Scientist: We have a 70-residue minibinder against a DUF4262 domain-containing protein from Paenibacillus.

Target: MQNRLKQVQEFKEKCIQKYGFYVDLAPSEGKDQCNYHTHGVLESFGHLDLQIVFPIDPKIAGALFHSVVDEIRKGQVFQAGVEYFGMVADPNMPMIFKEVWETDRKVLRMLIPDRKGIVPGKQGCDPVFDVQWRE

Starting design: MEEYEEEVYENSEDSEFNGEKGRDVFLVYRIDDDVYLGIVGFFNEDDELVEEYSFILEMSDEELRRFLEQ

Structure prediction before any mutation:
């Protein structure tokens, strides 16, 4: 028990030292959903921590979190409701952010656009993707 | 890439990163009750670790199984 708790804490500390944040992944309450979220972005960089609730491959989620945090380190402040380009591989695909409350803190949810480039919350977004808009 | 004592899942697939061929390795280790460590590493053709992402997975055994089957 004690060794396992120390190992988890040491891993978190290592990630904070190297990147300024770590990523938790938990199953969301919507059975076919994931809940990726960062810890440390606020403390390290003064920016809301980030969340992805779409069931994407961990490699893709990791790349997205690190890409967004890299821009934050450069001074970008991401605003809810604003469309940003260049966050995903396709330069014509937007990303939009939504402020949400998770348990005990506010985070900035990264909303993955559908294949047509329509962001969740906009009319015409594919329902499979639009569920990301949920509270 | 660090190794932990209790590996419970491993997958390796051919892939590409920044135009470089290689393989993705996804490893999952149990580190506590309902807590796993997931590590994704990209290794190039020379077996050099080029990129790594890591995750703390807060899941039961059953939830992990469902996640890995996606």
């Amino acid at each position: 028990m004690q060794n396992r708790l120390k190992q988890v804490q040491e891993f978190k500390e290592k990630c904070i030292q190297k990147y300024g944040f770590y990523v938790d992944l938990a199953p969301s309450e919507g059975k076919d959903q994931c809940n990726y979220h960062t810890h440390g972005v606020l403390e390290s960089f003064g920016h809301l921590d980030l969340q992805i609730v779409f069931p994407i491959d961990p490699k893709i989620a990791g790349a997205l979190f690190h890409s967004v945090v890299d821009e934050i380190r450069k001074g970008q402040v991401f605003q809810a409701g604003v469309e940003y380009f260049g966050m995903v591989a396709d330069p014509n695909m937007p990303m939009i952010f939504k402020e949400v409350w998770e348990t005990d803190r506010k985070v900035l949810r990264m909303l993955i656009p559908d294949r047509k480039g329509i962001v969740p919350g906009k009319q015409g977004c594919d329902p499979v993707f639009d569920v990301q808009w949920r509270e | 890439m660090e190794e932990y004592e209790e590996e419970v899942y491993e997958n390796s697939e051919d892939s590409e990163f920044n135009g470089e061929k290689g393989r993705d390795v996804f490893l999952v280790y149990r580190i506590d009750d309902d807590v796993y460590l997931g590590i994704v590493g990209f290794f190039n053709e020379d077996d050099e670790l080029v990129e790594e992402y890591s995750f703390i997975l807060e899941m039961s055994d059953e939830e992990l199984r469902r996640f890995l089957e996606q």

How does the binder sit?

Colleague: Everything said here about structures and binding comes from computational prediction, not measurement. The binder's fourth strand lies along a target strand, with backbone hydrogen bonds from binder Ile56 to target Val23 and Leu25, and from binder Glu58 to that same leucine. Binder Phe55 rests against target Val23, Tyr36, Pro58 and Gly62, while Phe67, on the binder's helix, meets target Leu25, Cys34 and Pro58. Binder Glu2, Asp24 and Asp33 form salt bridges with target Lys14, Lys59 and Arg4, respectively.

Scientist: With that as the parent, what do the binder swaps Glu2 to Tyr and Asp33 to Arg do?

Colleague: They are expected to reduce affinity. Both loop positions lose their salt bridges: the tyrosine only grazes target Lys14, and the arginine finds no lasting partner. Acidic side chains probably suit the positive target Lys14 and Arg4 better.

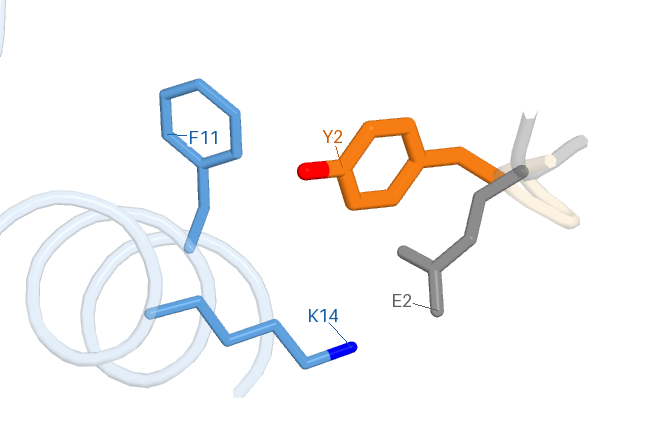
Binder Glu2 to Tyr near target Phe11 and Lys14, with the old side chain gray, the new one orange and target residues blue. These views use one predicted model apiece and draw its polar contacts as dashes; the description keeps to bonds found in a majority of the models.

Scientist: What about Leu27 to Val, Val35 to Ile and Met59 to Phe?

Colleague: This variant is predicted to bind more tightly and becomes the parent. In the loop after the fourth strand, methionine reached only target Leu25, whereas phenylalanine also covers target Ala26 and Pro27. On the binder's strands, position 27 still has no stable contact and position 35 still just brushes target Val8. The ring's broader nonpolar contact is a plausible cause, though no swap is isolated.

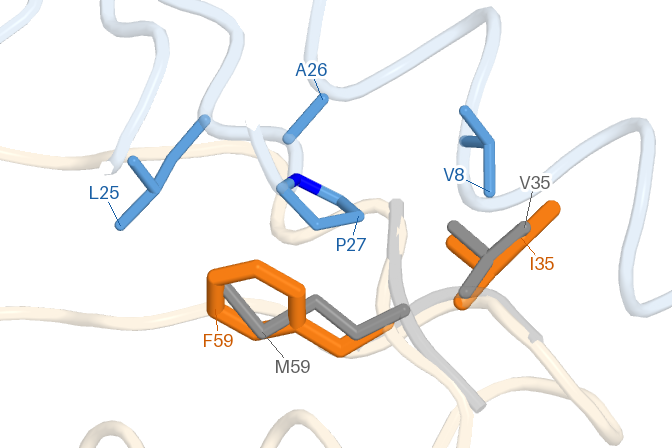
Met59 to Phe and Val35 to Ile, with target Val8, Leu25, Ala26 and Pro27.

Scientist: And Ile31 to Leu, Leu37 to Met and Ile56 to Pro?

Colleague: That scores far below the parent, with no reliable placement on the target. Binder Ile56 supplied both strand pairing and packing against target Phe11, Lys12 and Tyr22. Proline has no backbone amide hydrogen to donate, so it may break the pairing, although the other swaps could contribute.

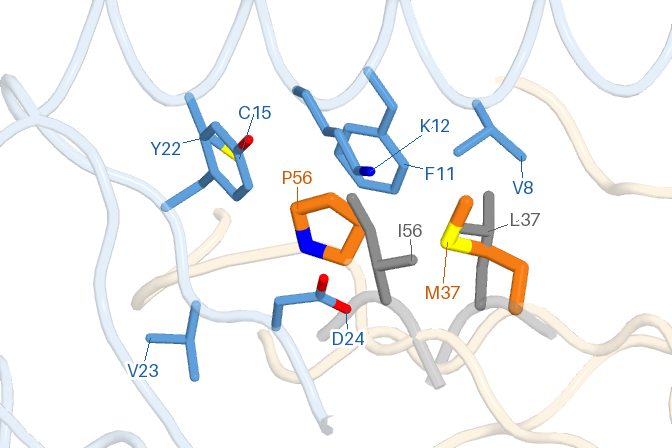
Ile56 to Pro and Leu37 to Met, near target Phe11, Lys12, Tyr22 and Val23.

Scientist: How do Phe59 to Arg and Gln70 to Trp fare?

Colleague: They are predicted to be strongly deleterious. Arginine keeps contact with target Leu25 and hydrogen-bonds to the backbone of target Ala26 and Gln33, but the ring's packing on target Ala26 and Pro27 disappears. The binder's terminal residue loses its faint contacts, and its Asp24 lets go of target Lys59. The new polar contacts apparently cannot repay these losses.

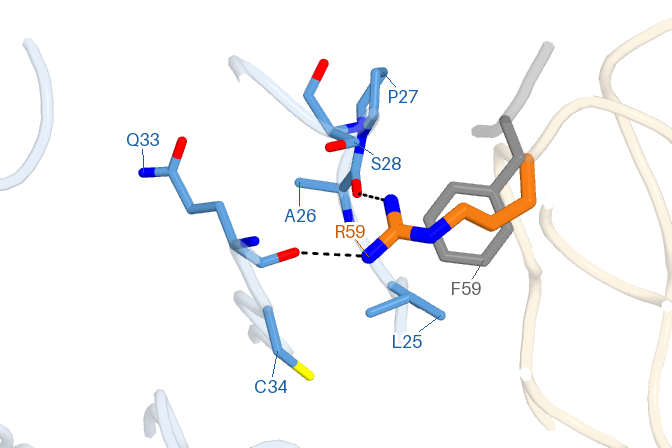
Phe59 to Arg beside target Leu25, Ala26, Pro27, Ser28 and Gln33.

Scientist: What happens with Glu5 to Lys and Ile56 to Arg?

Colleague: The pair comes out far behind in the prediction. Binder position 5, in a loop, has no lasting contact either way. The arginine retains the strand pairing and gains a salt bridge to target Asp24, but stops packing on target Lys12 and Tyr22 and brings positive charge close to that lysine. This site seems to prefer a nonpolar side chain.

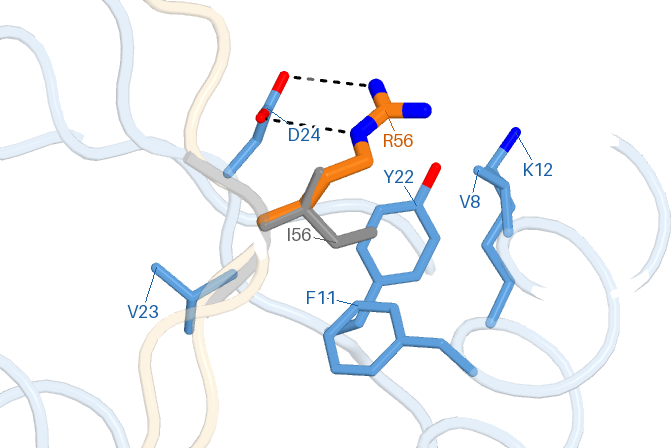
Ile56 to Arg among target Phe11, Lys12, Tyr22 and Asp24.

Scientist: Take Tyr4 to Phe, Leu37 to Asp and Glu63 to Ala.

Colleague: Predicted binding is much weaker, and no trustworthy arrangement emerges. Leu37, on the binder's third strand, lay against target Phe11, and a carboxylate would probably be costly to bury there. Alanine may also forfeit the contact between binder Glu63 and target Pro27.

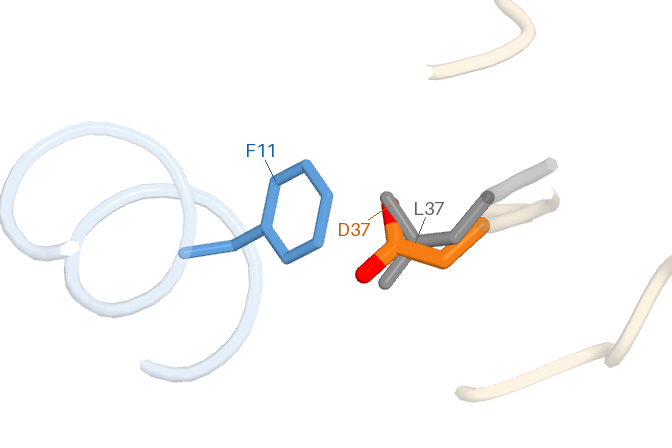
Leu37 to Asp near target Phe11, with the variant laid onto the parent's pose.

Scientist: What of Ile35 to Arg, Glu52 to Leu and Phe59 to Trp?

Colleague: This variant scores far below the parent and cannot be placed with confidence. Tryptophan may be too bulky for the stretch from target Leu25 to Pro27, and arginine puts charge near the nonpolar target Val8. Binder Glu52 only skimmed target Tyr19. Without a dependable structure, the cause stays open.

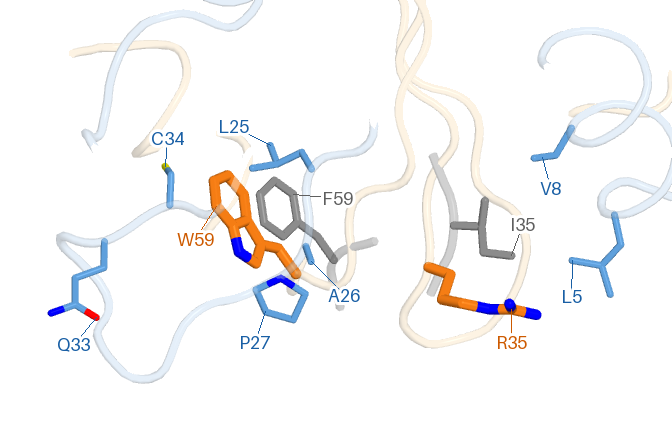
Phe59 to Trp and Ile35 to Arg, with target Val8, Leu25, Ala26 and Pro27.

Scientist: And Leu37 to Ile with Leu57 to Val?

Colleague: Together they are expected to enhance affinity, and both carry forward into the new parent. These strand residues keep their partners, target Phe11 and Leu25 respectively, and binder Asp32 regains a contact with target Arg4 that the starting design had. The contacts hardly explain the gain. Side chains branched at the beta carbon generally favor strands, so these might steady the binder's sheet.

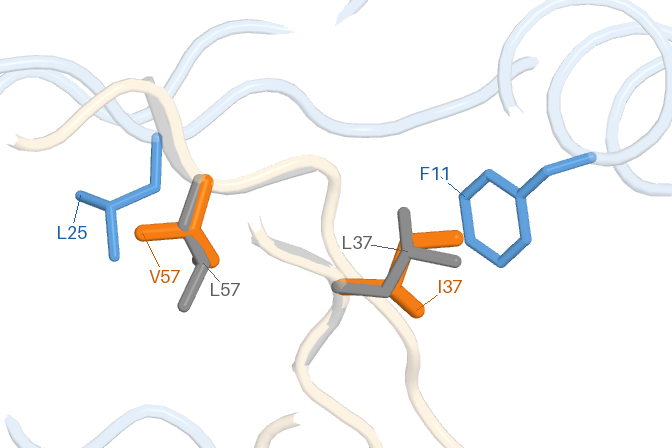
Leu37 to Ile and Leu57 to Val against target Phe11 and Leu25.

Scientist: How about Asp32 to Glu, Phe55 to Tyr and Phe67 to Leu?

Colleague: They are predicted to bind much more weakly than the new parent. All three positions go from packing to glancing contact: glutamate near target Arg4, tyrosine near target Phe11 and Val23, and leucine near target Cys34. The added hydroxyl may fit poorly in a largely nonpolar pocket, and leucine offers less surface than a ring.

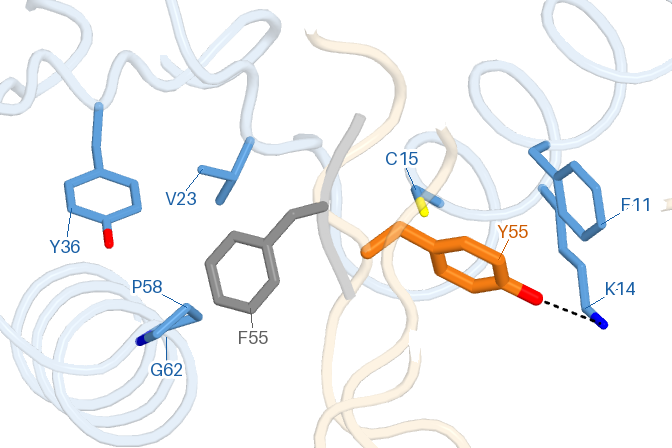
Phe55 to Tyr with target Phe11, Val23, Tyr36, Pro58 and Gly62.

Scientist: What do Glu58 to Gln and Phe67 to Ile give?

Colleague: A large drop in expected affinity. Glutamine removes a close approach of like charges with target Asp24 and keeps the backbone hydrogen bond, but no longer packs on that aspartate. Isoleucine holds target Cys34 while losing target Leu25 and Pro58. Lost packing probably outweighs any electrostatic relief.

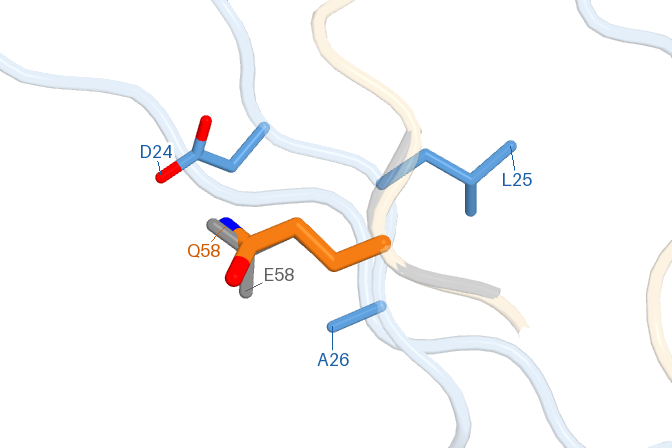
Glu58 to Gln alongside target Asp24, Leu25 and Ala26.

Scientist: And the binder's own Asp24 to Asn, with Phe55 to Met?

Colleague: That combination falls far behind in the prediction. Neutral asparagine, on the second strand, still touches target Lys59 but cannot form the salt bridge. Methionine keeps most of the ring's partners, exchanging target Gly62 for Leu25, yet a flexible chain may fill the space less well than a flat ring.

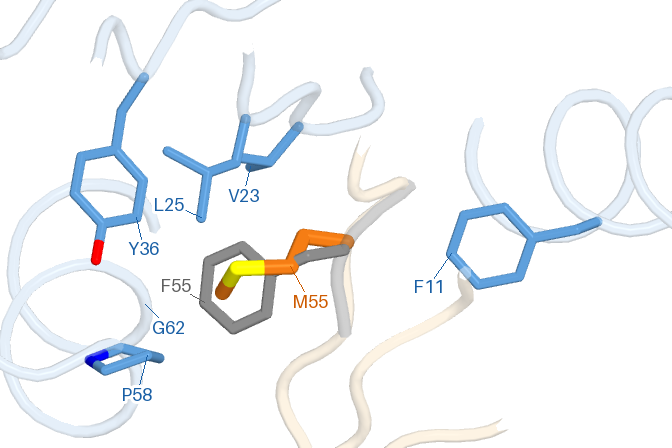
Phe55 to Met amid target Val23, Leu25, Tyr36, Pro58 and Gly62.

Scientist: Consider Phe26 to Leu, Tyr53 to Arg and Phe67 to Tyr.

Colleague: The set is predicted to be highly deleterious. Binder positions 26 and 67 both lose target Pro58, although the new tyrosine reaches target Pro55 and hydrogen-bonds to the backbone of target Gln33. Arginine gives up the old ring's contact with target Lys59, whose salt bridge to binder Asp24 also goes. Uncovering the proline may be part of the cost.

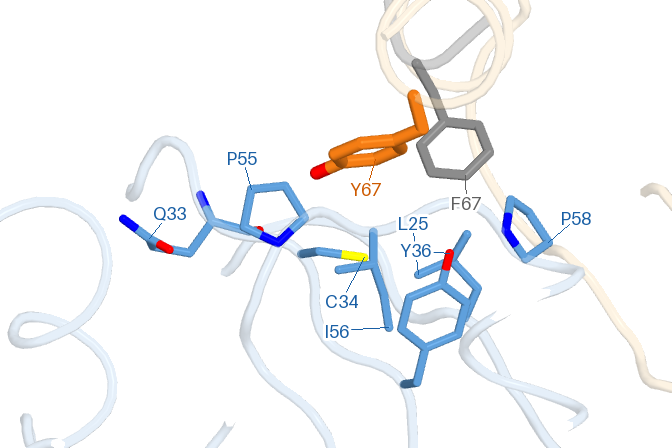
Phe67 to Tyr near target Leu25, Gln33, Cys34, Pro55 and Pro58.

Scientist: What about Ile56 to Lys and Glu63 to Lys?

Colleague: They score far below the parent, leaving the binding geometry unresolved. Like the earlier arginine, lysine at binder position 56 would bring positive charge toward target Lys12, in a spot that appears suited to hydrocarbon. The helix swap might additionally disturb contact with target Pro27.

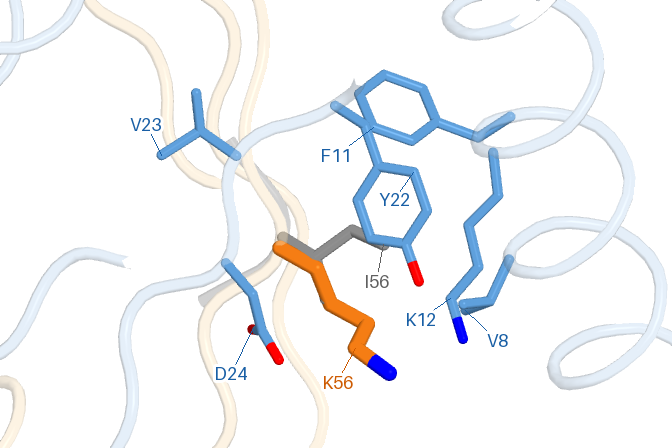
Ile56 to Lys with target Phe11, Lys12, Tyr22 and Asp24.

Scientist: How do Ile31 to Thr and Phe55 to Leu compare?

Colleague: They are expected to reduce affinity sharply. Isoleucine on the second strand rested on target Arg4 and Val8, which the smaller, more polar threonine scarcely reaches. Leucine retains target Val23, Tyr36 and Pro58 but misses Gly62, and the salt bridge to target Lys59 is lost. Being nonpolar may not suffice at binder position 55.

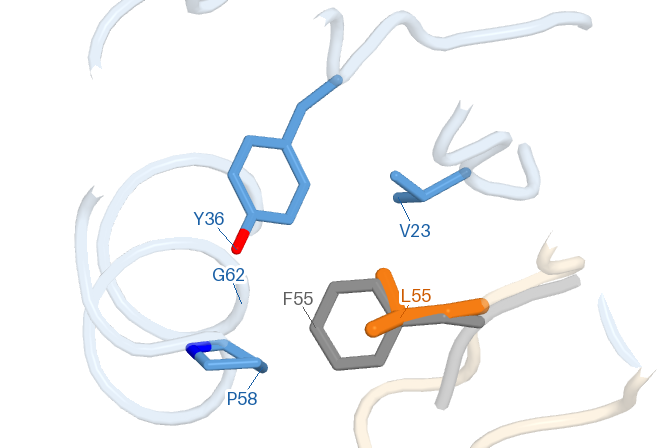
Phe55 to Leu facing target Val23, Tyr36, Pro58 and Gly62.

Scientist: And Phe26 to Tyr, Glu58 to Phe and Phe67 to Trp?

Colleague: The prediction puts this variant far behind, without a credible bound position. Every swap adds bulk, and both original phenylalanines already touched target Pro58, so crowding is a reasonable guess. The new ring at binder position 58 would also neighbor the charged target Asp24.

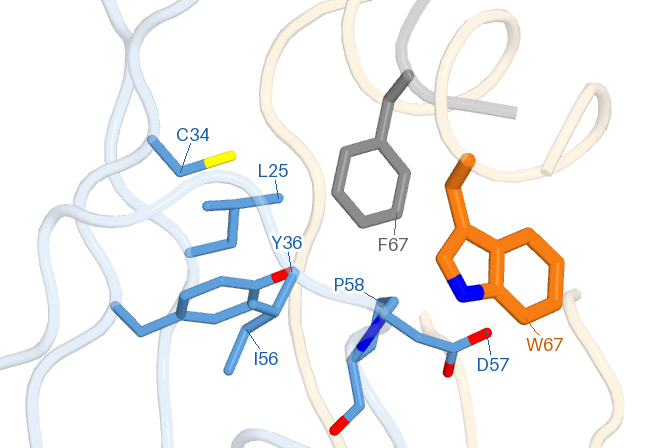
Phe67 to Trp beside target Leu25, Cys34, Tyr36 and Pro58.

Scientist: What comes of Glu2 to Asp, Ile37 to Thr and Phe55 to Trp?

Colleague: Much weaker predicted binding, in a different pose. Aspartate loses the salt bridge to target Lys14, and threonine loses target Phe11. Tryptophan lies against target Val8, Phe11 and Lys12 and takes on the backbone hydrogen bonds that binder Ile56 made. This suggests the strand has slipped, perhaps because the larger ring does not fit the original pocket.

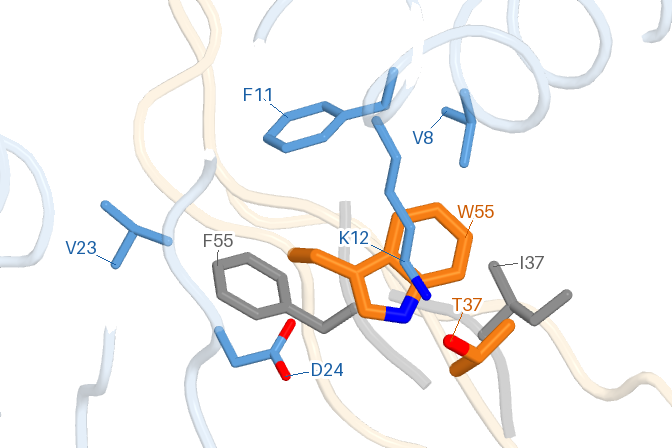
Phe55 to Trp and Ile37 to Thr near target Val8, Phe11, Lys12 and Val23, with the parent laid onto the new pose.

Scientist: What about Tyr4 to Phe and Val40 to Ser?

Colleague: The pair is predicted to be roughly neutral, so the parent stays. The loop phenylalanine settles onto target Gln7 and Phe11, which tyrosine only brushed. Serine, on the third strand, gives up valine's packing on target Pro58 and Lys59. A gain and a loss may cancel, or neither may matter much.

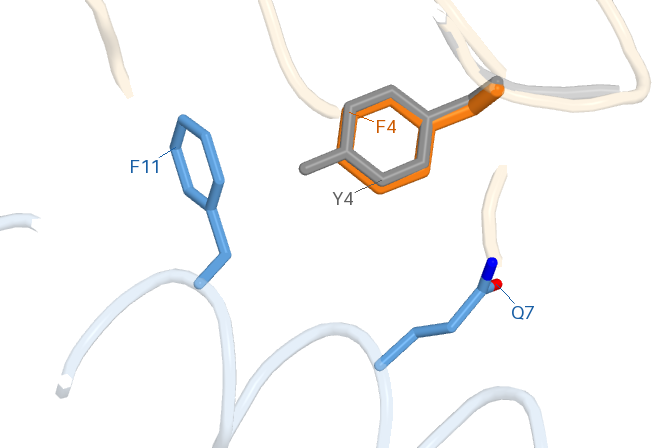
Tyr4 to Phe next to target Gln7 and Phe11.

Scientist: Which design is best overall?

Colleague: The one carrying Leu27 to Val, Val35 to Ile, Leu37 to Ile, Leu57 to Val and Met59 to Phe. It is predicted to bind more tightly than the start, and its confidently modelled interface includes a salt bridge from binder Arg66 to target Asp32.

Its sequence is: MEEYEEEVYENSEDSEFNGEKGRDVFVVYRIDDDIYIGIVGFFNEDDELVEEYSFIVEFSDEELRRFLEQ

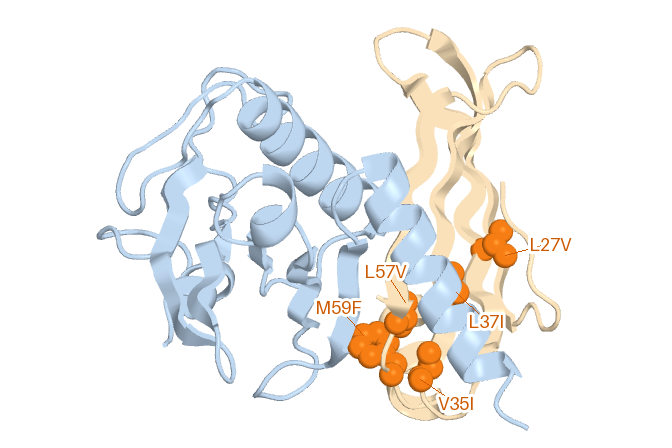
The whole final complex, with the target pale blue, the binder pale orange and side chains that differ from the start as orange spheres.

Scientist: So what does this target want from a binder?

Colleague: The predictions favor a strand paired with target Val23 and Leu25, surrounded by closely fitted nonpolar side chains. On the binder, that means Ile56 and Ile37 against target Phe11, Val57 against target Leu25, and Phe59 across target Leu25 to Pro27. They also favor keeping binder Phe26, Phe55 and Phe67 around target Pro58, and the acidic binder Glu2 and Asp24 opposite target Lys14 and Lys59.

They disfavor proline or positive charge at binder position 56, polar residues at 37, and arginine or tryptophan at 59. Every variant replacing binder Phe55 or Phe67, whether with a smaller, larger or more polar side chain, scores far lower. Because the swaps come in groups, each preference is an inference, but a new hydrogen bond or salt bridge repeatedly fails to preserve predicted affinity when nonpolar packing is lost.